Interviewer: The target is the COX assembly mitochondrial protein from Sarcoptes scabiei.

Target sequence: MPEVINHSDDDLLHRKGDPNDRSLRRIEVNVSIAKIVRERSKNVKCAEYKKAFHQCYLDHPLQMFFMCQKESRAFRDCVEKWFFDKNFNEECKEIYLKHRSEFRKTGIPQPIDFNT

Starting minibinder: MKEIKEIVRFLYNYLKKIKSGSSEAKIASSLLRDFALLYYVLTSSDDDDDEEFHQLVFKVLFQ

Structure prediction before any mutation:
């Protein structure tokens, strides 16, 4: 652990920010958390609807706009539901804050796993 | 994928220039929504970090 060296936790805090801070910058909301919301809504909450629409597209690539409207509407409605769900958005915010807290503690950037 | 983004941008800008409610506007709006949804399905946020475009897609699909 980098914390085993002679440098104090104050040095890490000064360089990387407070791991316990829960405030969010505008770019974190508009980019980082928005990304988590976007990926989790389509790949976790709406995975079956996404699969159905994608398969319909693969089956009818030239006629998708006529043949896949039911699947298209179902997938879009599912994503919209979760995108505006308050508890889901809070969950995505917590995922980001946990990830940021770990980065501020260790200094090691890690990719966010969107499949949880 | 680059082609889908170009189609979405073209249709979005085309719709700003034509008469609202025309048959051309209705067809273009339907195509725009479908291509935006296709982009959404086919693209991971790690594959395309153009956040301005992701926000355009959101506006098209949910506004």
């Amino acid at each position: 652990m980098p914390e085993v060296i002679n440098h104090s936790d104050d040095d890490l805090l000064h360089r990387k920010g407070d791991p316990n801070d829960r405030s969010l910058r505008r770019i974190e909301v508009n980019v980082s958390i928005a990304k988590i919301v976007r990926e989790r809504s389509k790949n976790v909450k709406c995975a079956e609807y996404k699969k159905a629409f994608h398969q319909c597209y693969l089956d009818h690539p030239l006629q998708m706009f006529f043949m896949c409207q039911k699947e298209s509407r179902a997938f879009r409605d599912c994503v919209e539901k979760w995108f505006f769900d308050k508890n889901f958005n809070e969950e995505c915010k917590e995922i980001y804050l946990k990830h940021r807290s770990e980065f501020r503690k260790t200094g090691i950037p890690q990719p966010i796993d969107f499949n949880t | 994928m680059k082609e889908i983004k170009e189609i979405v941008r073209f249709l979005y800008n085309y719709l700003k220039k034509i008469k609202s409610g025309s048959s051309e506007a209705k067809i273009a709006s339907s195509l725009l929504r479908d291509f935006a949804l296709l982009y959404y399905v086919l693209t991971s946020s790690d594959d395309d970090d153009d956040e301005e475009f992701h926000q355009l897609v959101f506006k098209v699909l949910f506004q």

Designer: All structures and outcomes here are computed rather than measured, so real binding may differ.

Interviewer: What's the binding verdict on L42N in the binder?

Designer: Indifferent: no real change is predicted. Leucine on helix 2 rests against target H54, and asparagine hydrogen-bonds to that same histidine. It appears to be an even trade, so the starting sequence remains the working design.

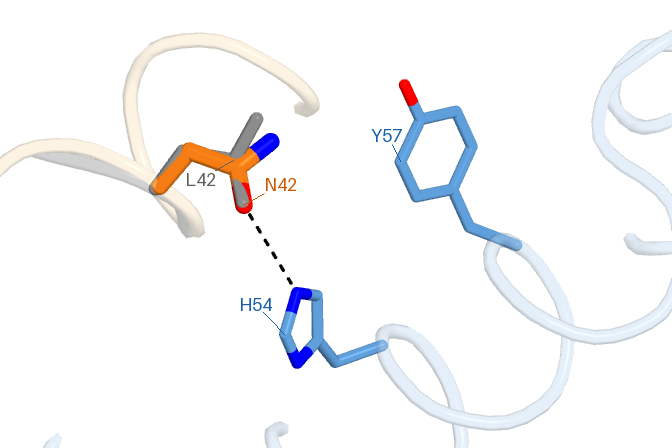
L42N beside target H54 and Y57, with the old side chain gray, the new one orange and target residues blue. In every panel, a dashed line is a polar contact in that particular model; the text counts only contacts that most of the models share.

Interviewer: Would D34E be a step backward?

Designer: No, the prediction is more like standing still. Both acids lie against target F65 from helix 2, but the longer glutamate hydrogen-bonds to target S72 instead of Q69. The working design keeps D34.

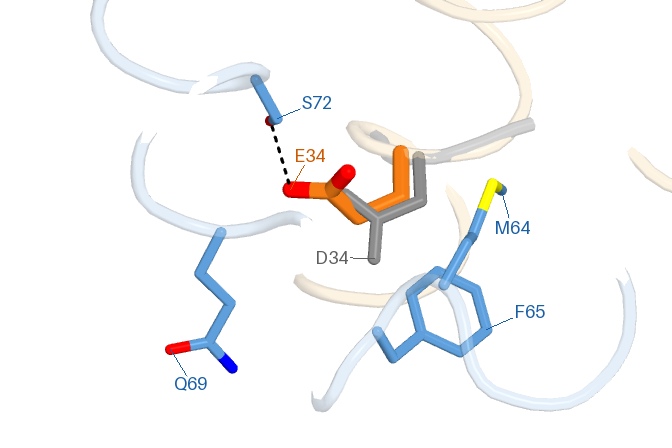
D34E with target M64, F65, Q69 and S72.

Interviewer: Does L31M tighten or loosen the complex?

Designer: Neither; modelled binding is about the same. Leucine and methionine both offer target F65 a hydrophobic surface on helix 2, which may make them interchangeable. Leucine stays.

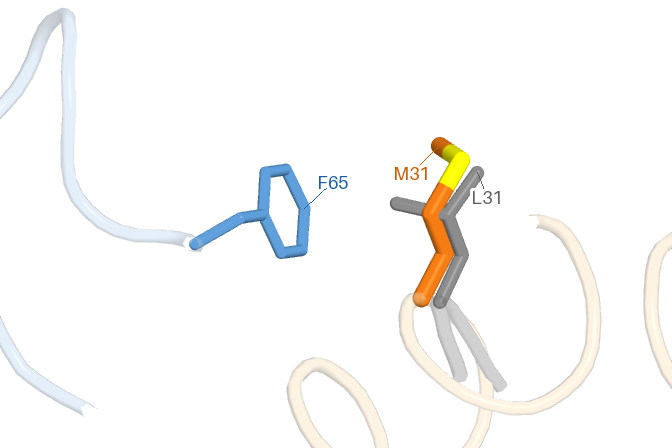
L31M next to target F65.

Interviewer: How about F35V? Worth it?

Designer: Not for binding; no change is expected. Neither side chain holds a steady target contact from this helix 2 position, so removing the ring seems to cost little. The substitution is not kept.

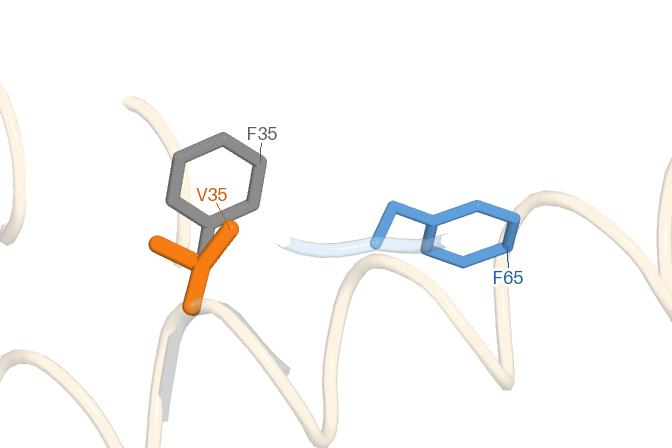
F35V shown with target F65.

Interviewer: Does L61M tend to improve or spoil binding?

Designer: It greatly improves predicted binding, and this mutant becomes the working design. Leucine on helix 3 only grazes target R76, and methionine grazes R76 and V79. Elsewhere, binder F58 gains contact with target R38 and V79, while binder Y40 trades its hydrogen bond to target S41 for one to the K42 backbone. Methionine's own light contacts don't explain so large a gain; perhaps its flexible, unbranched chain lets its neighbours settle.

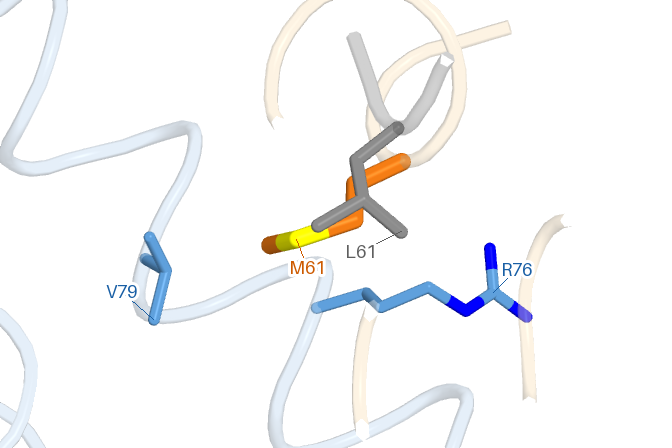
L61M with target R76 and V79.

Interviewer: With M61 in place, what's the verdict on L38I?

Designer: Predicted binding hardly moves. Leucine on helix 2 sits against target Y57 and M64, and isoleucine reaches F53 as well. A hydrophobic side chain of equal size seems to do the same job, and L38 stays.

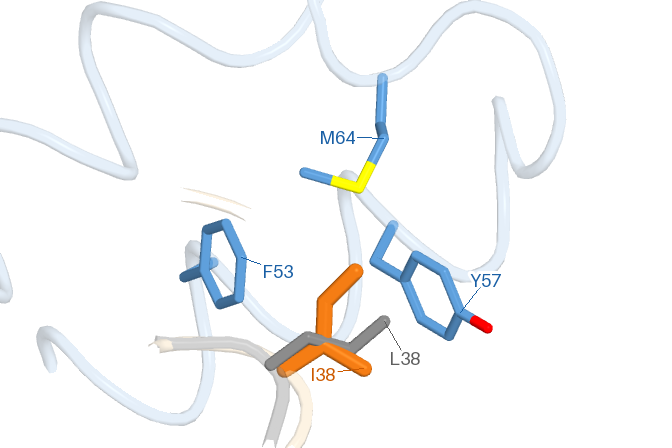
L38I among target F53, Y57 and M64.

Interviewer: Would E51P set the binder back?

Designer: Yes, predicted binding worsens, so E51 stays. This helix 3 glutamate touches target V31 and forms a salt bridge with target R38. Proline keeps only the V31 contact, and binder S45 also loses its hydrogen bond to that arginine. The missing charge is a likely cause, though proline may also disturb the backbone.

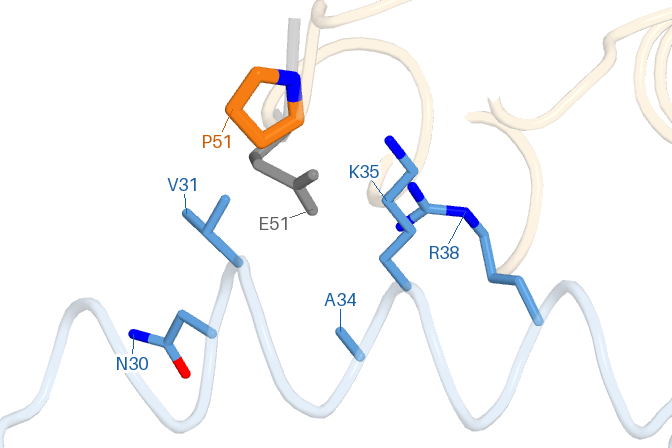
E51P with target V31, K35 and R38.

Interviewer: Is the complex tighter or looser with L38A?

Designer: The modelled complex is far looser, and the mutant is dropped. Alanine touches target F65 but gives up leucine's contacts with target Y57 and M64, and binder L31 comes away from F65. Since isoleucine is tolerated, this patch probably needs hydrophobic bulk.

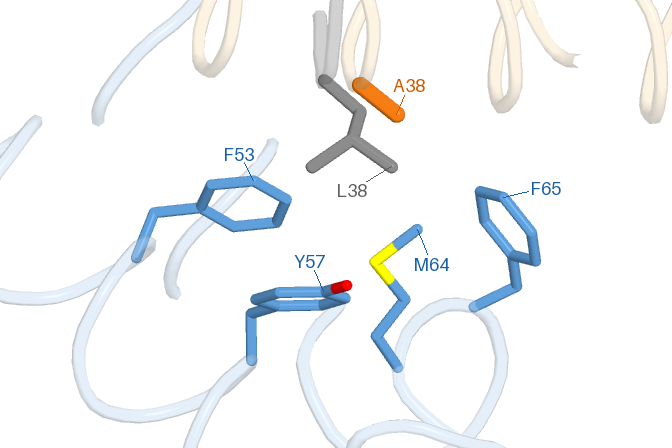
L38A with target F53, Y57, M64 and F65.

Interviewer: Are S30K and D34F worth making together?

Designer: Not for binding, which is expected to stay level, so neither is kept. On helix 2, serine barely reaches target Q69, whereas lysine lies against target F65. Phenylalanine replaces aspartate's hydrogen bonds to target Q69 and S72 with packing across F53, M64, F65, C68 and S72. The added packing may just offset the lost polar bonds.

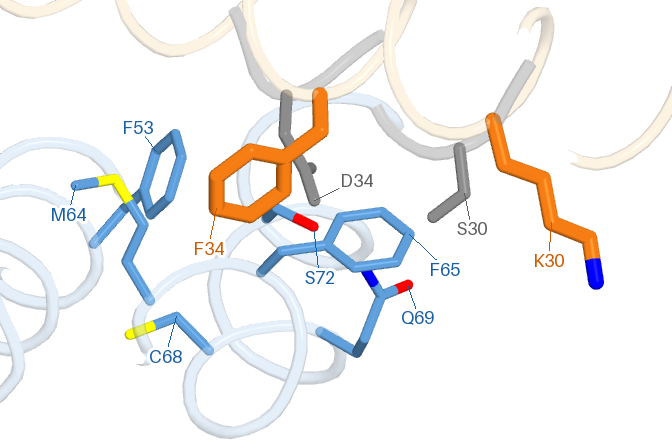
S30K and D34F with target F53, M64, F65, C68, Q69 and S72.

Interviewer: Does E51M help or harm binding?

Designer: It harms predicted binding and is set aside. Methionine touches target N30 and V31, but the salt bridge to target R38 goes, as does binder S45's hydrogen bond to it. Methionine suits a helix yet shares these losses with proline, which points to the negative charge.

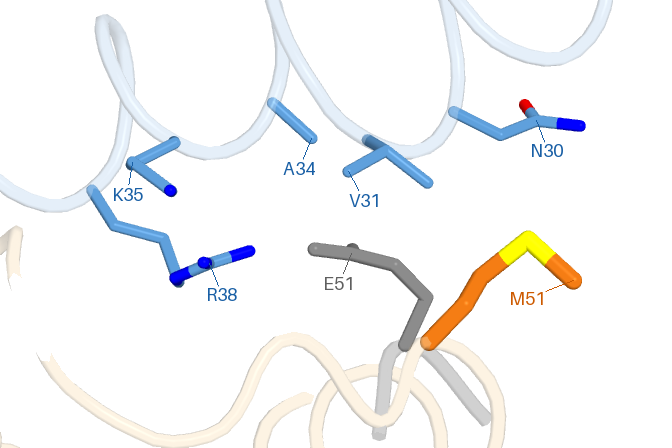
E51M with target N30, V31 and R38.

Interviewer: What's the verdict on D46E with F58M?

Designer: Favorable: stronger binding is predicted, and both join the working design. In the binder's loop, D46 has a salt bridge with target K35, while E46 leans on target F114 instead. On helix 3, M58 retains phenylalanine's contacts with target R38 and F83 but not V79. These contacts don't clearly explain the gain, and neither substitution can take the credit alone.

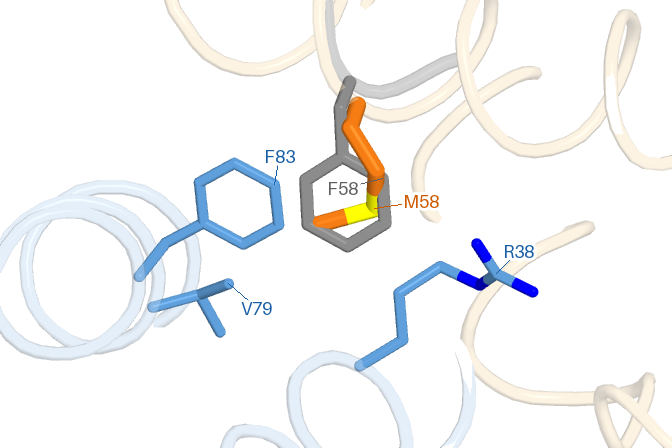
F58M with target R38, V79 and F83.

Interviewer: Would Y40L be a step backward?

Designer: Yes, a large one in the prediction, so Y40 stays. From helix 2, tyrosine lies against target R38, K42, F75 and V79 and hydrogen-bonds to the backbone of R38 and K42. Leucine holds on to K42 alone, presumably because it lacks the ring's reach and the hydroxyl.

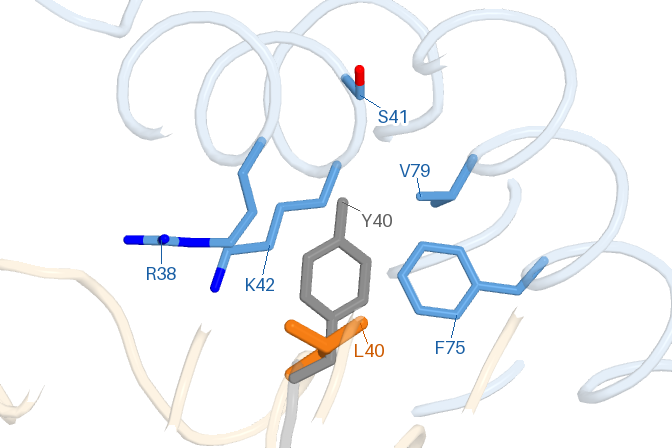
Y40L with target R38, K42, F75 and V79.

Interviewer: Do E51W and F62V together tighten or loosen the complex?

Designer: They loosen the modelled complex, and neither is carried forward. Tryptophan still meets target V31 but cannot form the salt bridge with R38. Further along helix 3, valine keeps phenylalanine's contacts with target E80, F83 and F84 but loses V79. The result fits the other E51 mutants, leaving valine's share unknown.

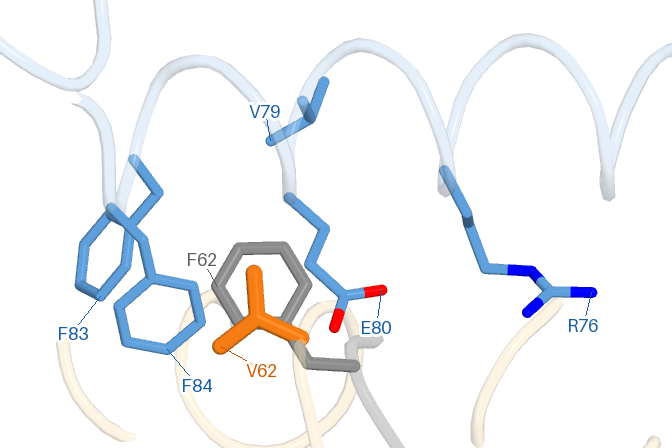
F62V with target V79, E80, F83 and F84.

Interviewer: How about L37Y plus S44H? Worth it?

Designer: Probably not; binding is predicted to fall, and both are dropped. Leucine on helix 2 contacts target F53, S72, F75 and R76, while tyrosine keeps only F75 and R76. In the loop, serine skims target E39 and K42, and histidine rests on E39 and F114. Tyrosine may be too bulky, but the pair doesn't isolate its effect.

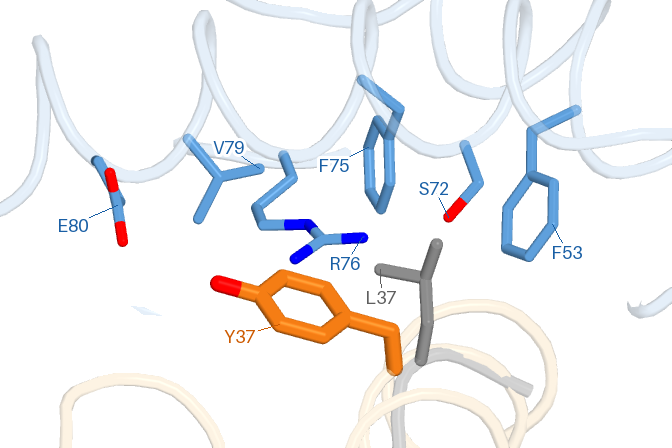
L37Y with target F53, S72, F75 and R76.

Interviewer: Does D34F alone improve or spoil binding?

Designer: It is predicted to do neither. The ring again spreads over target F53, M64, F65, C68 and S72 at the expense of hydrogen bonds to Q69 and S72. This mixed surface seems to accept polar or aromatic partners, and D34 stays.

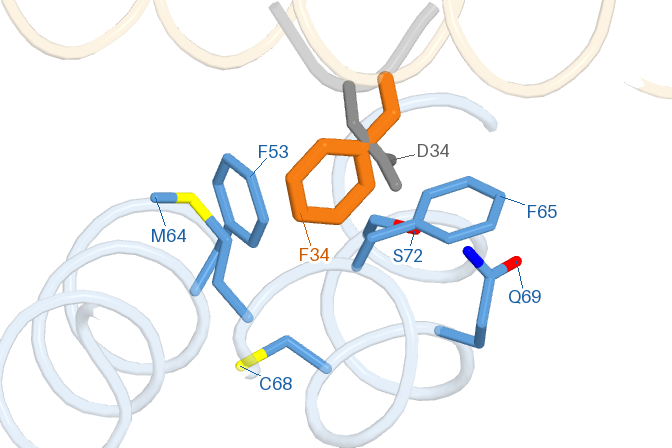
D34F with target F53, M64, F65, C68, Q69 and S72.

Interviewer: What's the binding verdict on Y40I?

Designer: Unfavorable: much weaker binding is predicted, so tyrosine remains. Isoleucine touches target K42 and F75 but loses R38, V79 and the backbone hydrogen bonds. Together with Y40L, this suggests that hydrophobicity alone is not enough here.

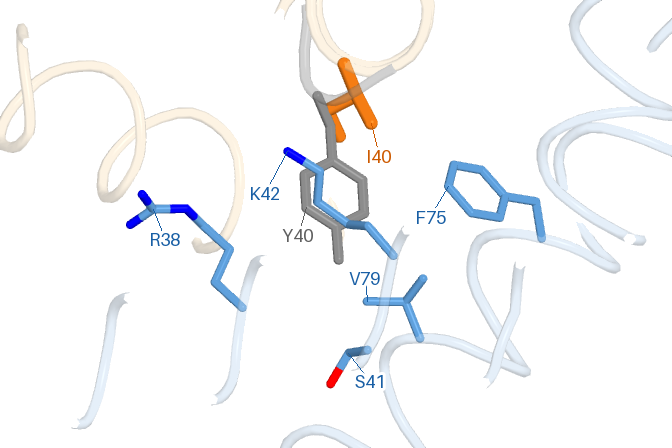
Y40I with target R38, K42, F75 and V79.

Interviewer: Would L37A be a step backward?

Designer: No, a predicted step forward, and it enters the working design. Alanine keeps target F53 and R76 while giving up S72 and F75. Binder D34 loses its hydrogen bond to target Q69 but gains a salt bridge with target R76, and binder M61 now presses against that arginine. The smaller side chain may leave it room to meet these partners.

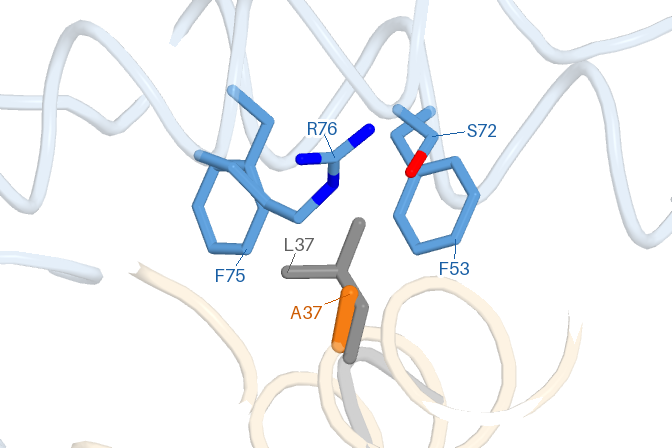
L37A with target F53, S72, F75 and R76.

Interviewer: On this working design, does L31M tighten or loosen the complex?

Designer: Neither; computed binding is essentially unchanged. Methionine again takes over leucine's contact with target F65, and nearby contacts shuffle without apparent benefit. L31 stays.

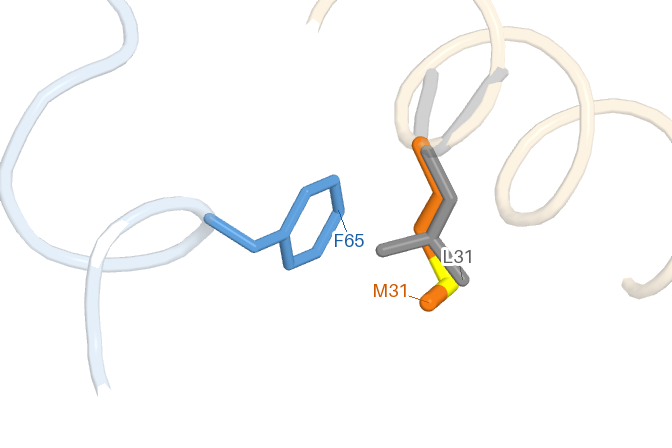
L31M beside target F65.

Interviewer: Does Q55S tend to improve or spoil binding?

Designer: By the prediction it does neither, and Q55 stays. This helix 3 glutamine hydrogen-bonds to the backbone of target N30, whereas serine makes no lasting target contact. That bond apparently contributes little.

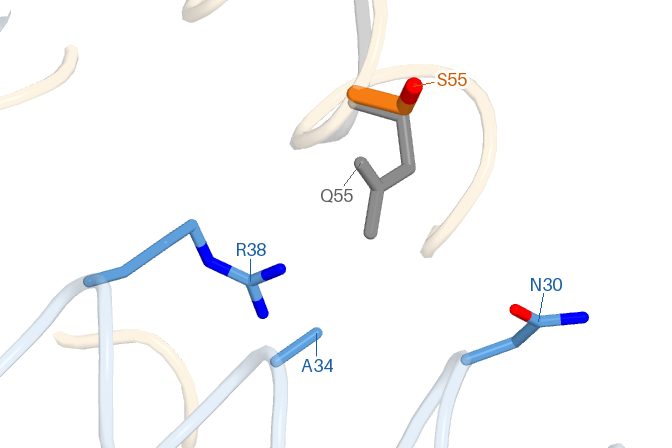
Q55S with target N30, A34 and R38.

Interviewer: Which design comes out best overall?

Designer: The one carrying L37A, D46E, F58M and L61M. It is predicted to bind far better than the start, and its interface is modelled with confidence.

Final sequence: MKEIKEIVRFLYNYLKKIKSGSSEAKIASSLLRDFAALYYVLTSSEDDDDEEFHQLVMKVMFQ

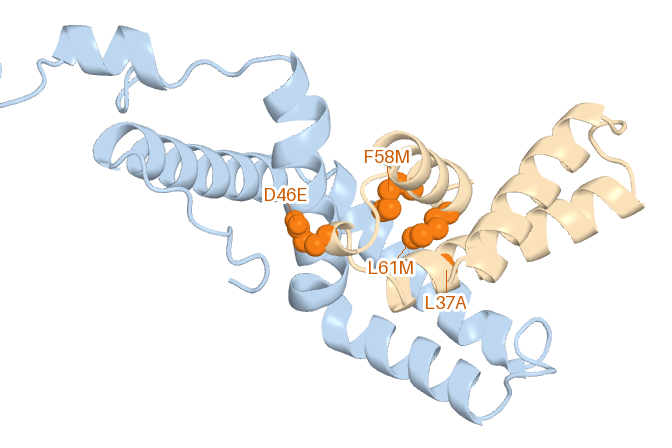
The whole final complex, with the target pale blue, the binder pale orange and the side chains that differ from the start as orange spheres.

Interviewer: So what does this target want from a binder?

Designer: On binder helix 2, the predictions favor tyrosine at 40, reaching target R38, K42, F75 and V79, and a bulky hydrophobe such as leucine or isoleucine at 38, against target Y57 and M64. They prefer a small alanine at 37, beside target R76. On helix 3, they favor glutamate at 51 to pair with target R38, and methionine at 61 near target R76 and V79. Binder E46 and M58 are supported only as a pair.

Binder positions 31, 34, 35, 42 and 55 tolerate the substitutions tried, without predicted gain. The changes to avoid are shrinking 38 to alanine, replacing the tyrosine at 40 with an aliphatic side chain, removing the charge at 51, and combining tyrosine at 37 with histidine at 44.